The target was a bacterial hemoglobin with this sequence: MRELAPEDEIYARIGEEGFARLVAAFYRRVFDDDILGPMYPRHDMAGAEARLRDFLVGRFGGPQRYIAQRGHPRLRARHMPFKLDLRARDRWVALMEAALAEVQLEPGSAATLRGFFADTATFLMNSG

The starting design was a 63-residue minibinder: MSYEEILERMAEMALREFDLEEEDRRVIEEYLRKMRAGGSSVSAEESERAREILRRHLFHIFL

Predicted structure:
Amino acid sequence: MRELAPEDEIYARIGEEGFARLVAAFYRRVFDDDILGPMYPRHDMAGAEARLRDFLVGRFGGPQRYIAQRGHPRLRARHMPFKLDLRARDRWVALMEAALAEVQLEPGSAATLRGFFADTATFLMNSG
Amino acid sequence: MSYEEILERMAEMALREFDLEEEDRRVIEEYLRKMRAGGSSVSAEESERAREILRRHLFHIFL
């Protein structure tokens, strides 16, 4: 039985270090993963890690550090369909769940983050 | 949560958390305005256009 932390309170509960630990644990797993690893920017995994960390910090009640990269080719592709197939989606969720289990965040905060990640993965996979 | 509820929540998040270009921001804002008015006036094309914007930004963040 889990009680959800309010989204705007999570930064106060887990701090910069909580998000940093979570995202680092996730990226360590992604780097060696046979399905997800090849999908990530192998030459700049640190940049990818920083983007996700900074986004989550701002999204969940912390300072706004994330800036969308409008010049990035994927952001400029108007008609390119981005789709996470089921295999990759399931692996993504599994690696994020393993990262959450490792870092042992405050339970209400972990529950809210888990729900957000599941919704995001579902949204990204679903082609409509 | 239904897919439409997820889409609406993602759109609300995008207005706060994404650095949207003005054209894309207008698309997201209009989508939300129509959804808050009951949703019956939102066409499939409007929903798809909002979804495309959100997916581009979310892929950049998560992949």
């Amino acid at each position: 039985m889990r009680e959800l932390a309010p989204e705007d309170e999570i930064y106060a509960r887990i701090g910069e270090e909580g998000f940093a630990r979570l995202v680092a644990a996730f990226y360590r797993r992604v780097f060696d993963d046979d399905i997800l690893g090849p999908m990530y920017p192998r030459h700049d995994m640190a940049g990818a890690e920083a983007r996700l960390r900074d986004f989550l910090v701002g999204r969940f009640g912390g300072p706004q550090r994330y800036i969308a990269q409008r010049g990035h080719p994927r952001l400029r592709a108007r008609h390119m369909p981005f789709k996470l197939d089921l295999r990759a989606r399931d692996r993504w969720v599994a690696l994020m769940e393993a990262a959450l289990a490792e870092v042992q965040l405050e339970p209400g905060s972990a529950a809210t983050l888990r729900g957000f990640f599941a919704d995001t993965a579902t949204f990204l996979m679903n082609s409509g | 949560m239904s897919y439409e509820e997820i889409l609406e929540r993602m759109a609300e998040m995008a207005l706060r958390e994404f650095d949207l270009e003005e054209e894309d921001r207008r698309v997201i804002e209009e989508y939300l305005r129509k959804m808050r008015a009951g949703g019956s006036s939102v066409s499939a094309e409007e929903s798809e256009r909002a979804r495309e914007i959100l997916r581009r930004h979310l892929f950049h963040i998560f992949l």

In the starting model, binder helices 1 and 3 met around target F123, with helix 3 also covering target L124. Near the binder's C-terminus, F62 reached into a largely hydrophobic pocket lined by target L52, F55, W92, F116 and F117. Target arginines, including R51, R59, R70 and R74, gave the site a charged border.

All structures and effects on binding described here were computed, not measured. Each trial was compared with the parent sequence, meaning the best design up to that point, and its substitutions were carried forward only if it ranked higher.

## Trial 1: positions 7 and 13

L7→S/M13→W came out behind in the prediction. Binder L7 had rested against target F123, which the small serine only grazed. Tryptophan kept the methionine's contacts with target R59 and F116 but lost target F55, and binder E17 lost its packing against target R59. Either substitution could have been responsible.

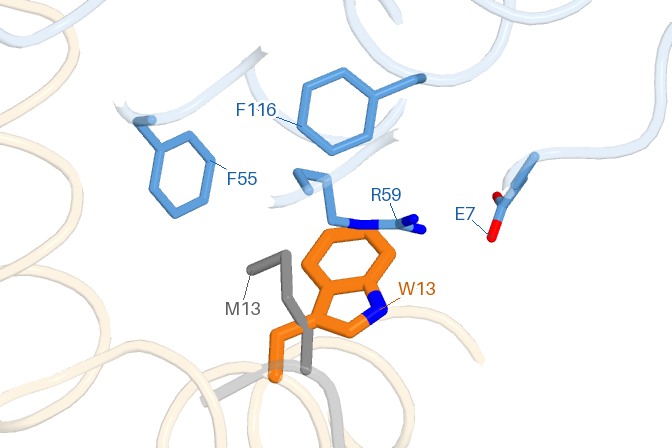
M13→W near target F55, R59 and F116, with the old side chain in gray, the new one in orange and target residues in blue. Each close-up shows one of several predicted models, with close polar atoms joined by dashes; only those that persist from model to model count as bonds in the text.

## Trial 2: positions 52 and 55

E52→Q/R55→K ranked about level with the parent sequence. Glutamine gave up the glutamate's contact with target R78, while lysine, like the arginine before it, only brushed the surface around target F123 and L124. Neither original side chain appeared essential.

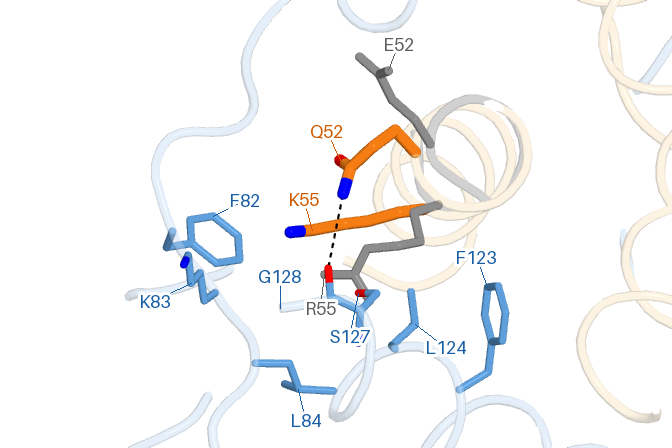
R55→K and E52→Q, shown with target K83, F123, L124, S127 and G128.

## Trial 3: position 63

With L63→F, computed binding went up, and this design became the parent sequence. The terminal leucine had touched target Y40 and made a backbone hydrogen bond to target R74. Phenylalanine lost that bond but lay against target M39, Y40, F82 and W92. The larger ring probably filled this mostly aromatic recess more completely, burying enough nonpolar surface to outweigh the loss.

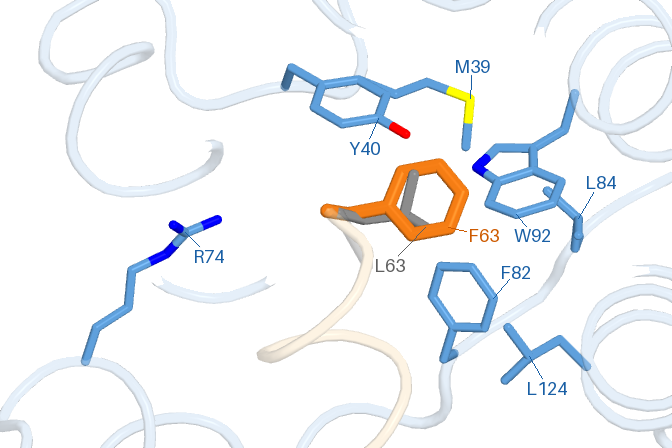
L63→F among target M39, Y40, R74, F82 and W92.

## Trial 4: positions 17 and 56

E17→F/R56→I ranked higher, and both substitutions were carried forward. At binder position 17, a hydrogen bond to target Q64 gave way to ring packing across target F55, G58, R59 and Q64. Binder R56 had touched target L75, whereas isoleucine sat against target P73, R74 and A77. Binder D24 also gained a salt bridge to target R74, although binder M10 slipped off target D119 and T120. Trading charges for nonpolar surface may have helped at either position, but the two were not tested separately.

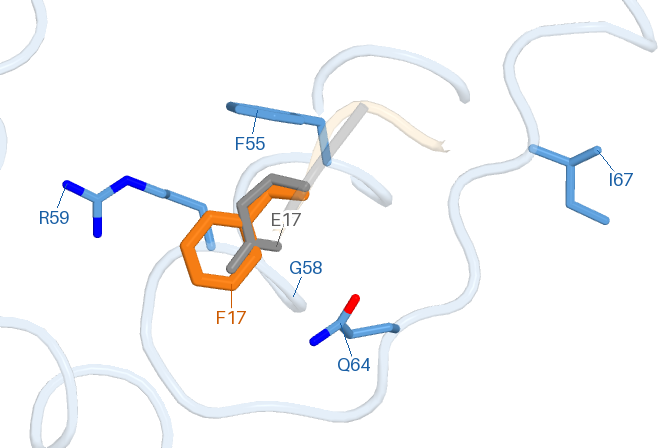
E17→F beside target F55, G58, R59 and Q64.

## Trial 5: position 55

R55→W was predicted to be tolerated, with no clear gain. Arginine had hydrogen-bonded to the backbone of target S127. Tryptophan bonded to the backbone of target L124 instead and spread over target M80, L84, L124, S127 and G128, while binder I6 lost touch with target F123. A broader footprint was not enough to displace the parent sequence.

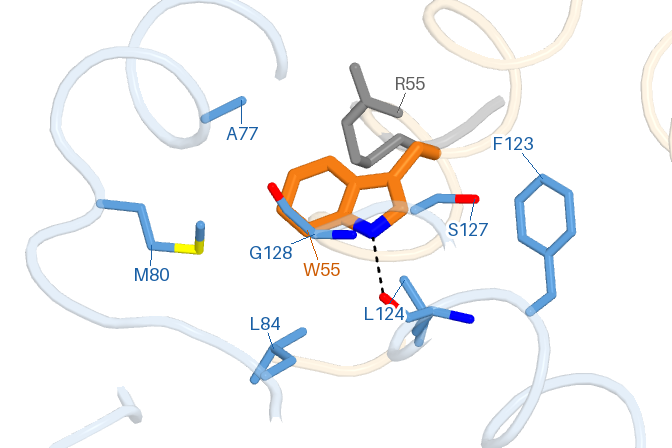
R55→W with target M80, L84, L124, S127 and G128.

## Trial 6: position 19

D19→P left computed binding about where it was. In this binder loop, aspartate had touched target Y66 and hydrogen-bonded to the backbone of target A68. Proline, whose side chain cannot form hydrogen bonds, leaned on target Y66, I67 and R70. Other shifts may have cancelled out: binder M10 regained target D119 and T120, while binder F17 lost target F55.

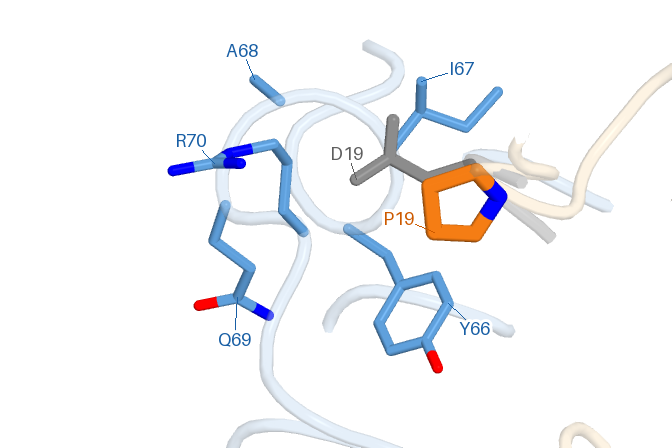
D19→P alongside target Y66, I67, A68 and R70.

## Trial 7: position 37

A37→E made no appreciable difference to the ranking. Neither alanine nor glutamate held a lasting contact with the target from this part of binder helix 2, which probably explains why the added charge mattered so little.

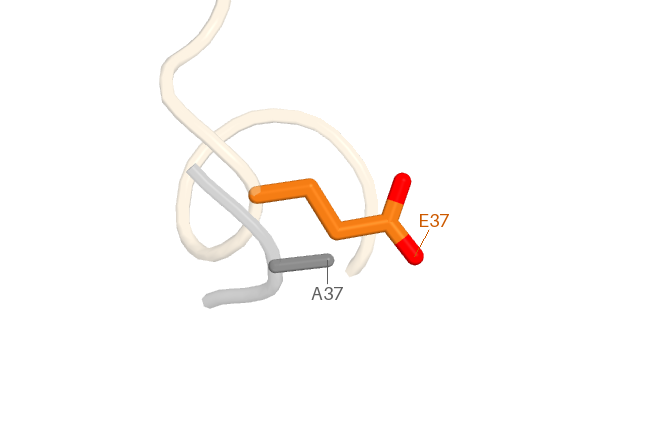
A37→E, with no target residue near enough to be drawn.

## Trial 8: position 13

M13→Y was predicted to be damaging. Methionine had reached from binder helix 1 to target R59 and F116. Tyrosine kept the contact with target R59 and added a hydrogen bond to it, but lost target F116. Along with the less direct evidence from tryptophan in trial 1, this suggested that a slim, flexible side chain suited the spot better than a rigid aromatic one.

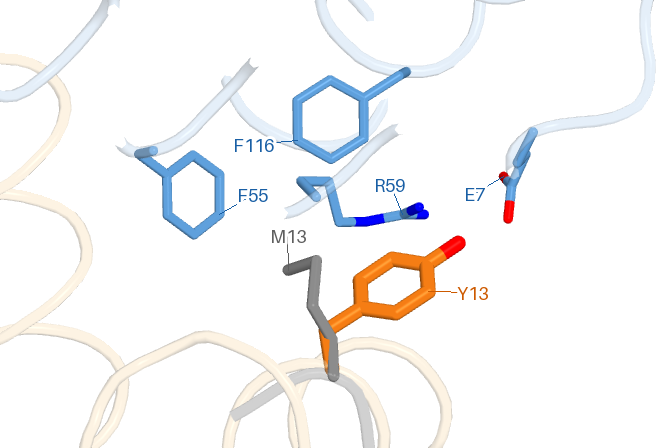
M13→Y near target F55, R59 and F116.

## Trial 9: position 19

D19→Y came out roughly even with the parent sequence in the prediction. Tyrosine exchanged the aspartate's contacts with target Y66 and A68 for packing and a hydrogen bond with target R70. As with proline, the binder loop seemed to find a different but comparable way to meet this stretch of the target.

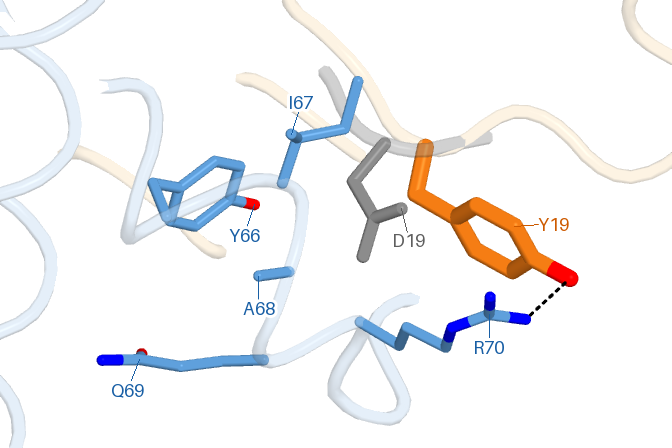
D19→Y next to target Y66, A68 and R70.

## Trial 10: position 59

F59→M ranked neither clearly higher nor lower. Both side chains lay against target M80 and F82, with methionine touching target L124 in place of target R76. This patch apparently accepted a sizeable hydrophobic residue with or without a ring.

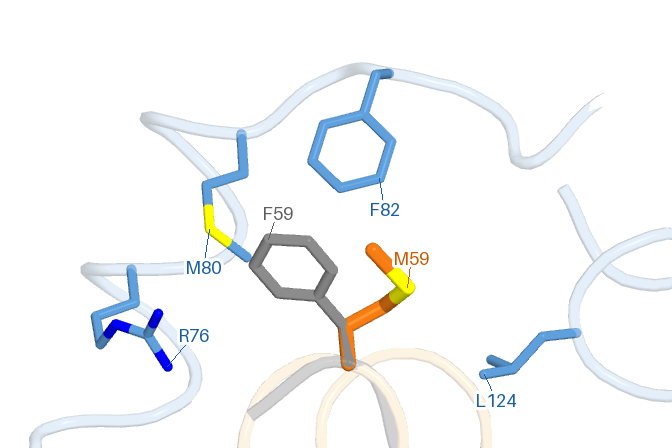
F59→M among target R76, M80, F82 and L124.

## Trial 11: positions 7 and 60

L7→Q/H60→Y came out ahead in the prediction and gave the new parent sequence. Glutamine stayed against target F123, as leucine had. Tyrosine preserved the backbone hydrogen bond to target R51 and gave up the histidine's bonds to target A68 and R76, but added packing against target Y66, H72 and R76. In binder helix 1, Y3 gained a hydrogen bond to the backbone of target F123, and binder I6 reached target D119 and T122. The tyrosine's wider packing was a plausible cause, though the credit could belong to either substitution.

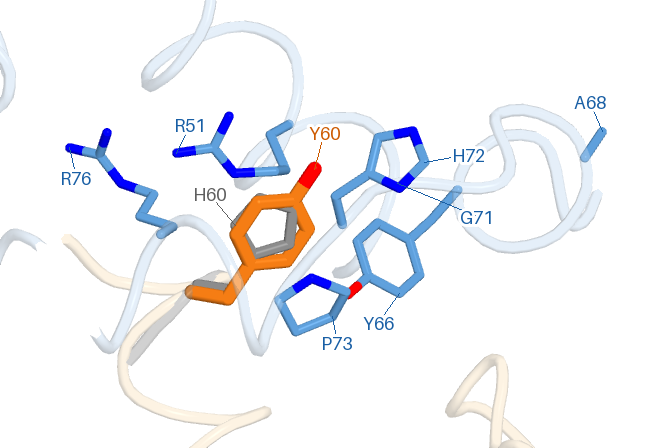
H60→Y surrounded by target R51, Y66, H72, P73 and R76.

## Trial 12: positions 1 and 12

After M1→S/E12→R, computed binding was essentially unchanged. Binder M1 had only skimmed target D119, and serine made no stable contact. Position 12 stayed off the target with either charge. A salt bridge appeared between binder R9 and target D119 but brought no evident benefit.

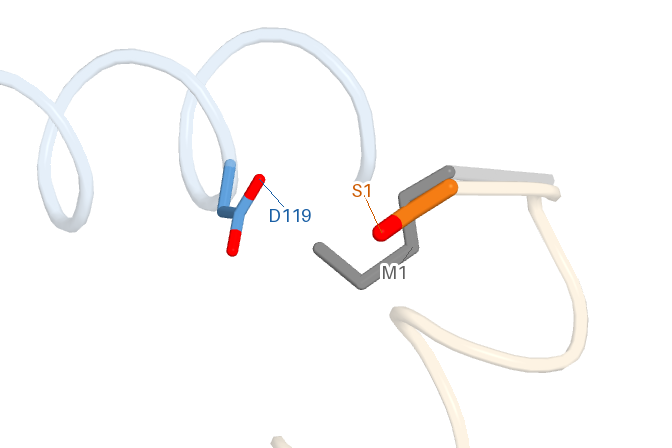
M1→S near target D119.

## Trial 13: position 55

R55→F ranked on a par with the parent sequence. By this stage, binder R55 lay against target F123 and L124 and hydrogen-bonded to their backbones. Phenylalanine could not make those bonds, but its nonpolar contacts with target L84 and L124 may have compensated.

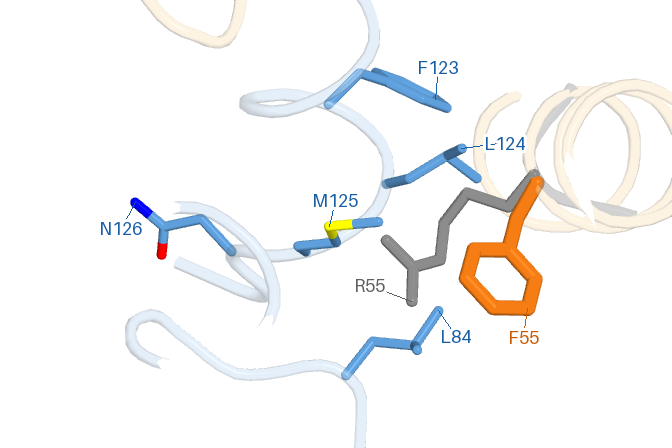
R55→F beside target L84, F123 and L124.

## Trial 14: positions 16 and 19

With R16→N/D19→W, computed binding went down. Asparagine lost the arginine's faint contacts with target Q64 and I67. Tryptophan replaced the salt bridge that binder D19 had by then formed to target R70 with packing against target Y66, I67 and A68. Nearby, binder F17 came away from target G58, R59 and Q64. Since proline and tyrosine had been tolerated at position 19 in an earlier parent sequence, that disturbance seemed a likelier cause than losing the aspartate's charge, and either substitution could have produced it.

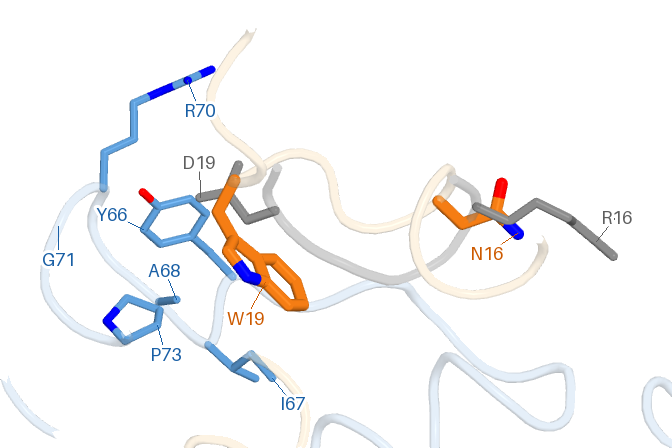
D19→W and R16→N, shown with target Y66, I67, A68 and R70.

## Trial 15: position 55

R55→L was predicted to be neutral. Leucine kept the arginine's packing against target F123 and L124 without the hydrogen bonds to their backbones. Lysine, tryptophan and phenylalanine had also changed little here, so this position seemed to have no strong chemical preference.

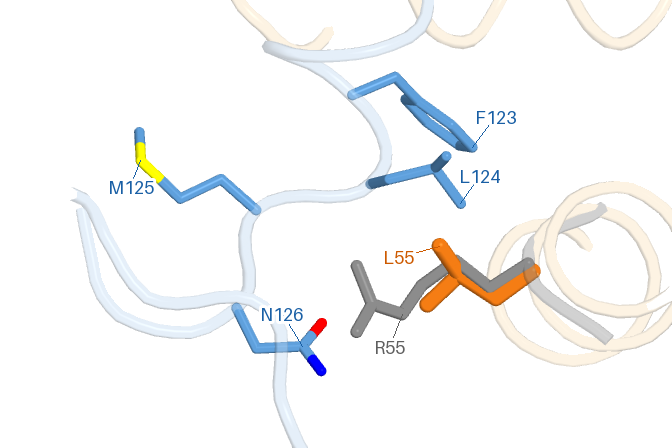
R55→L next to target F123, L124, M125 and N126.

## Trial 16: positions 54 and 60

L54→R/Y60→S ranked lower. Arginine still touched target F123, but brought a charge where leucine had offered a nonpolar surface, and binder Y3 lost its hold on that same target residue. Serine kept the backbone bond to target R51 and added a hydrogen bond to target R76, yet no longer reached target Y66, G71 or H72. Poorer packing at either site could have explained the result.

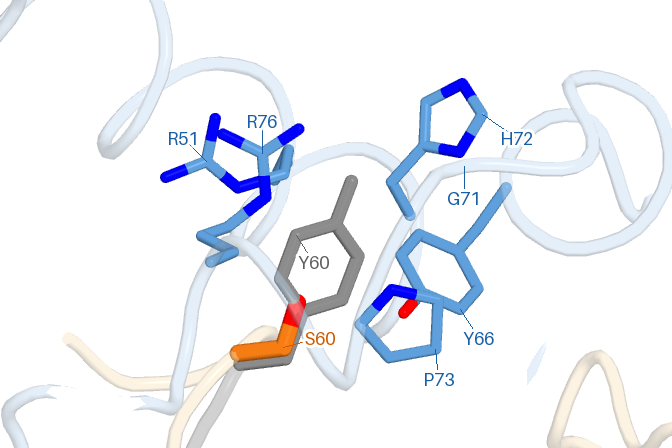
Y60→S with target R51, Y66, G71, H72, P73 and R76.

## The final design

The best design came from trial 11 and carried L7→Q/E17→F/R56→I/H60→Y/L63→F. It ranked far higher than the starting design, and its interface was predicted with confidence.

Its sequence was: MSYEEIQERMAEMALRFFDLEEEDRRVIEEYLRKMRAGGSSVSAEESERAREILRIHLFYIFF

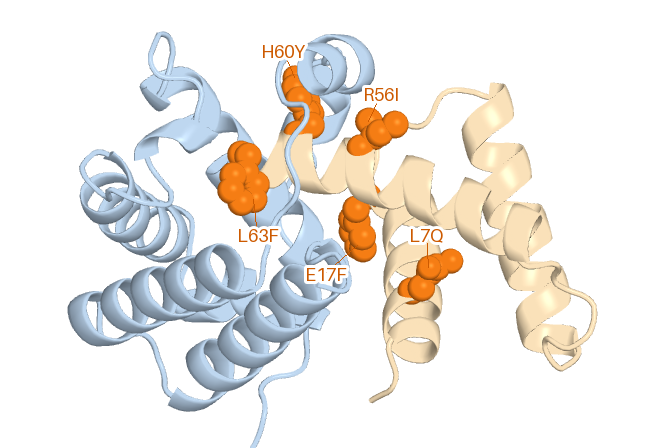
The whole final complex, with the target in pale blue, the binder in pale orange and side chains that differ from the start as orange spheres.

## What the target favored

The predictions favored an aromatic C-terminus on the binder. Binder F63, the only substitution to improve the ranking on its own, sat against target M39, Y40, L84 and W92. Binder F62, never varied, occupied the pocket formed by target L52, W92, F116 and F117, and binder Y60 covered target Y66 and the G71–P73 stretch. The models also favored nonpolar binder residues at 17 and 56, with phenylalanine against target F55 and R59 and isoleucine against target P73 and A77. The evidence for positions 17, 56 and 60 came only from paired substitutions.

Binder Y3, I6, Q7, M10, L54 and L58 formed a mostly hydrophobic cluster around target F123. Among the other binder positions, 13 did best with flexible methionine, 59 accepted phenylalanine or methionine, and 55 took a wide range of side chains. Position 19 tolerated proline or tyrosine, and changes at 1, 12, 37 and 52 offered no gain.

The predictions argued against bulky aromatics at binder position 13 and, less certainly because they came in pairs, against serine at 7 or 60, arginine at 54, and asparagine at 16 with tryptophan at 19. Overall, they favored well-fitted nonpolar packing, and a hydrogen bond gained at its expense did not improve a design.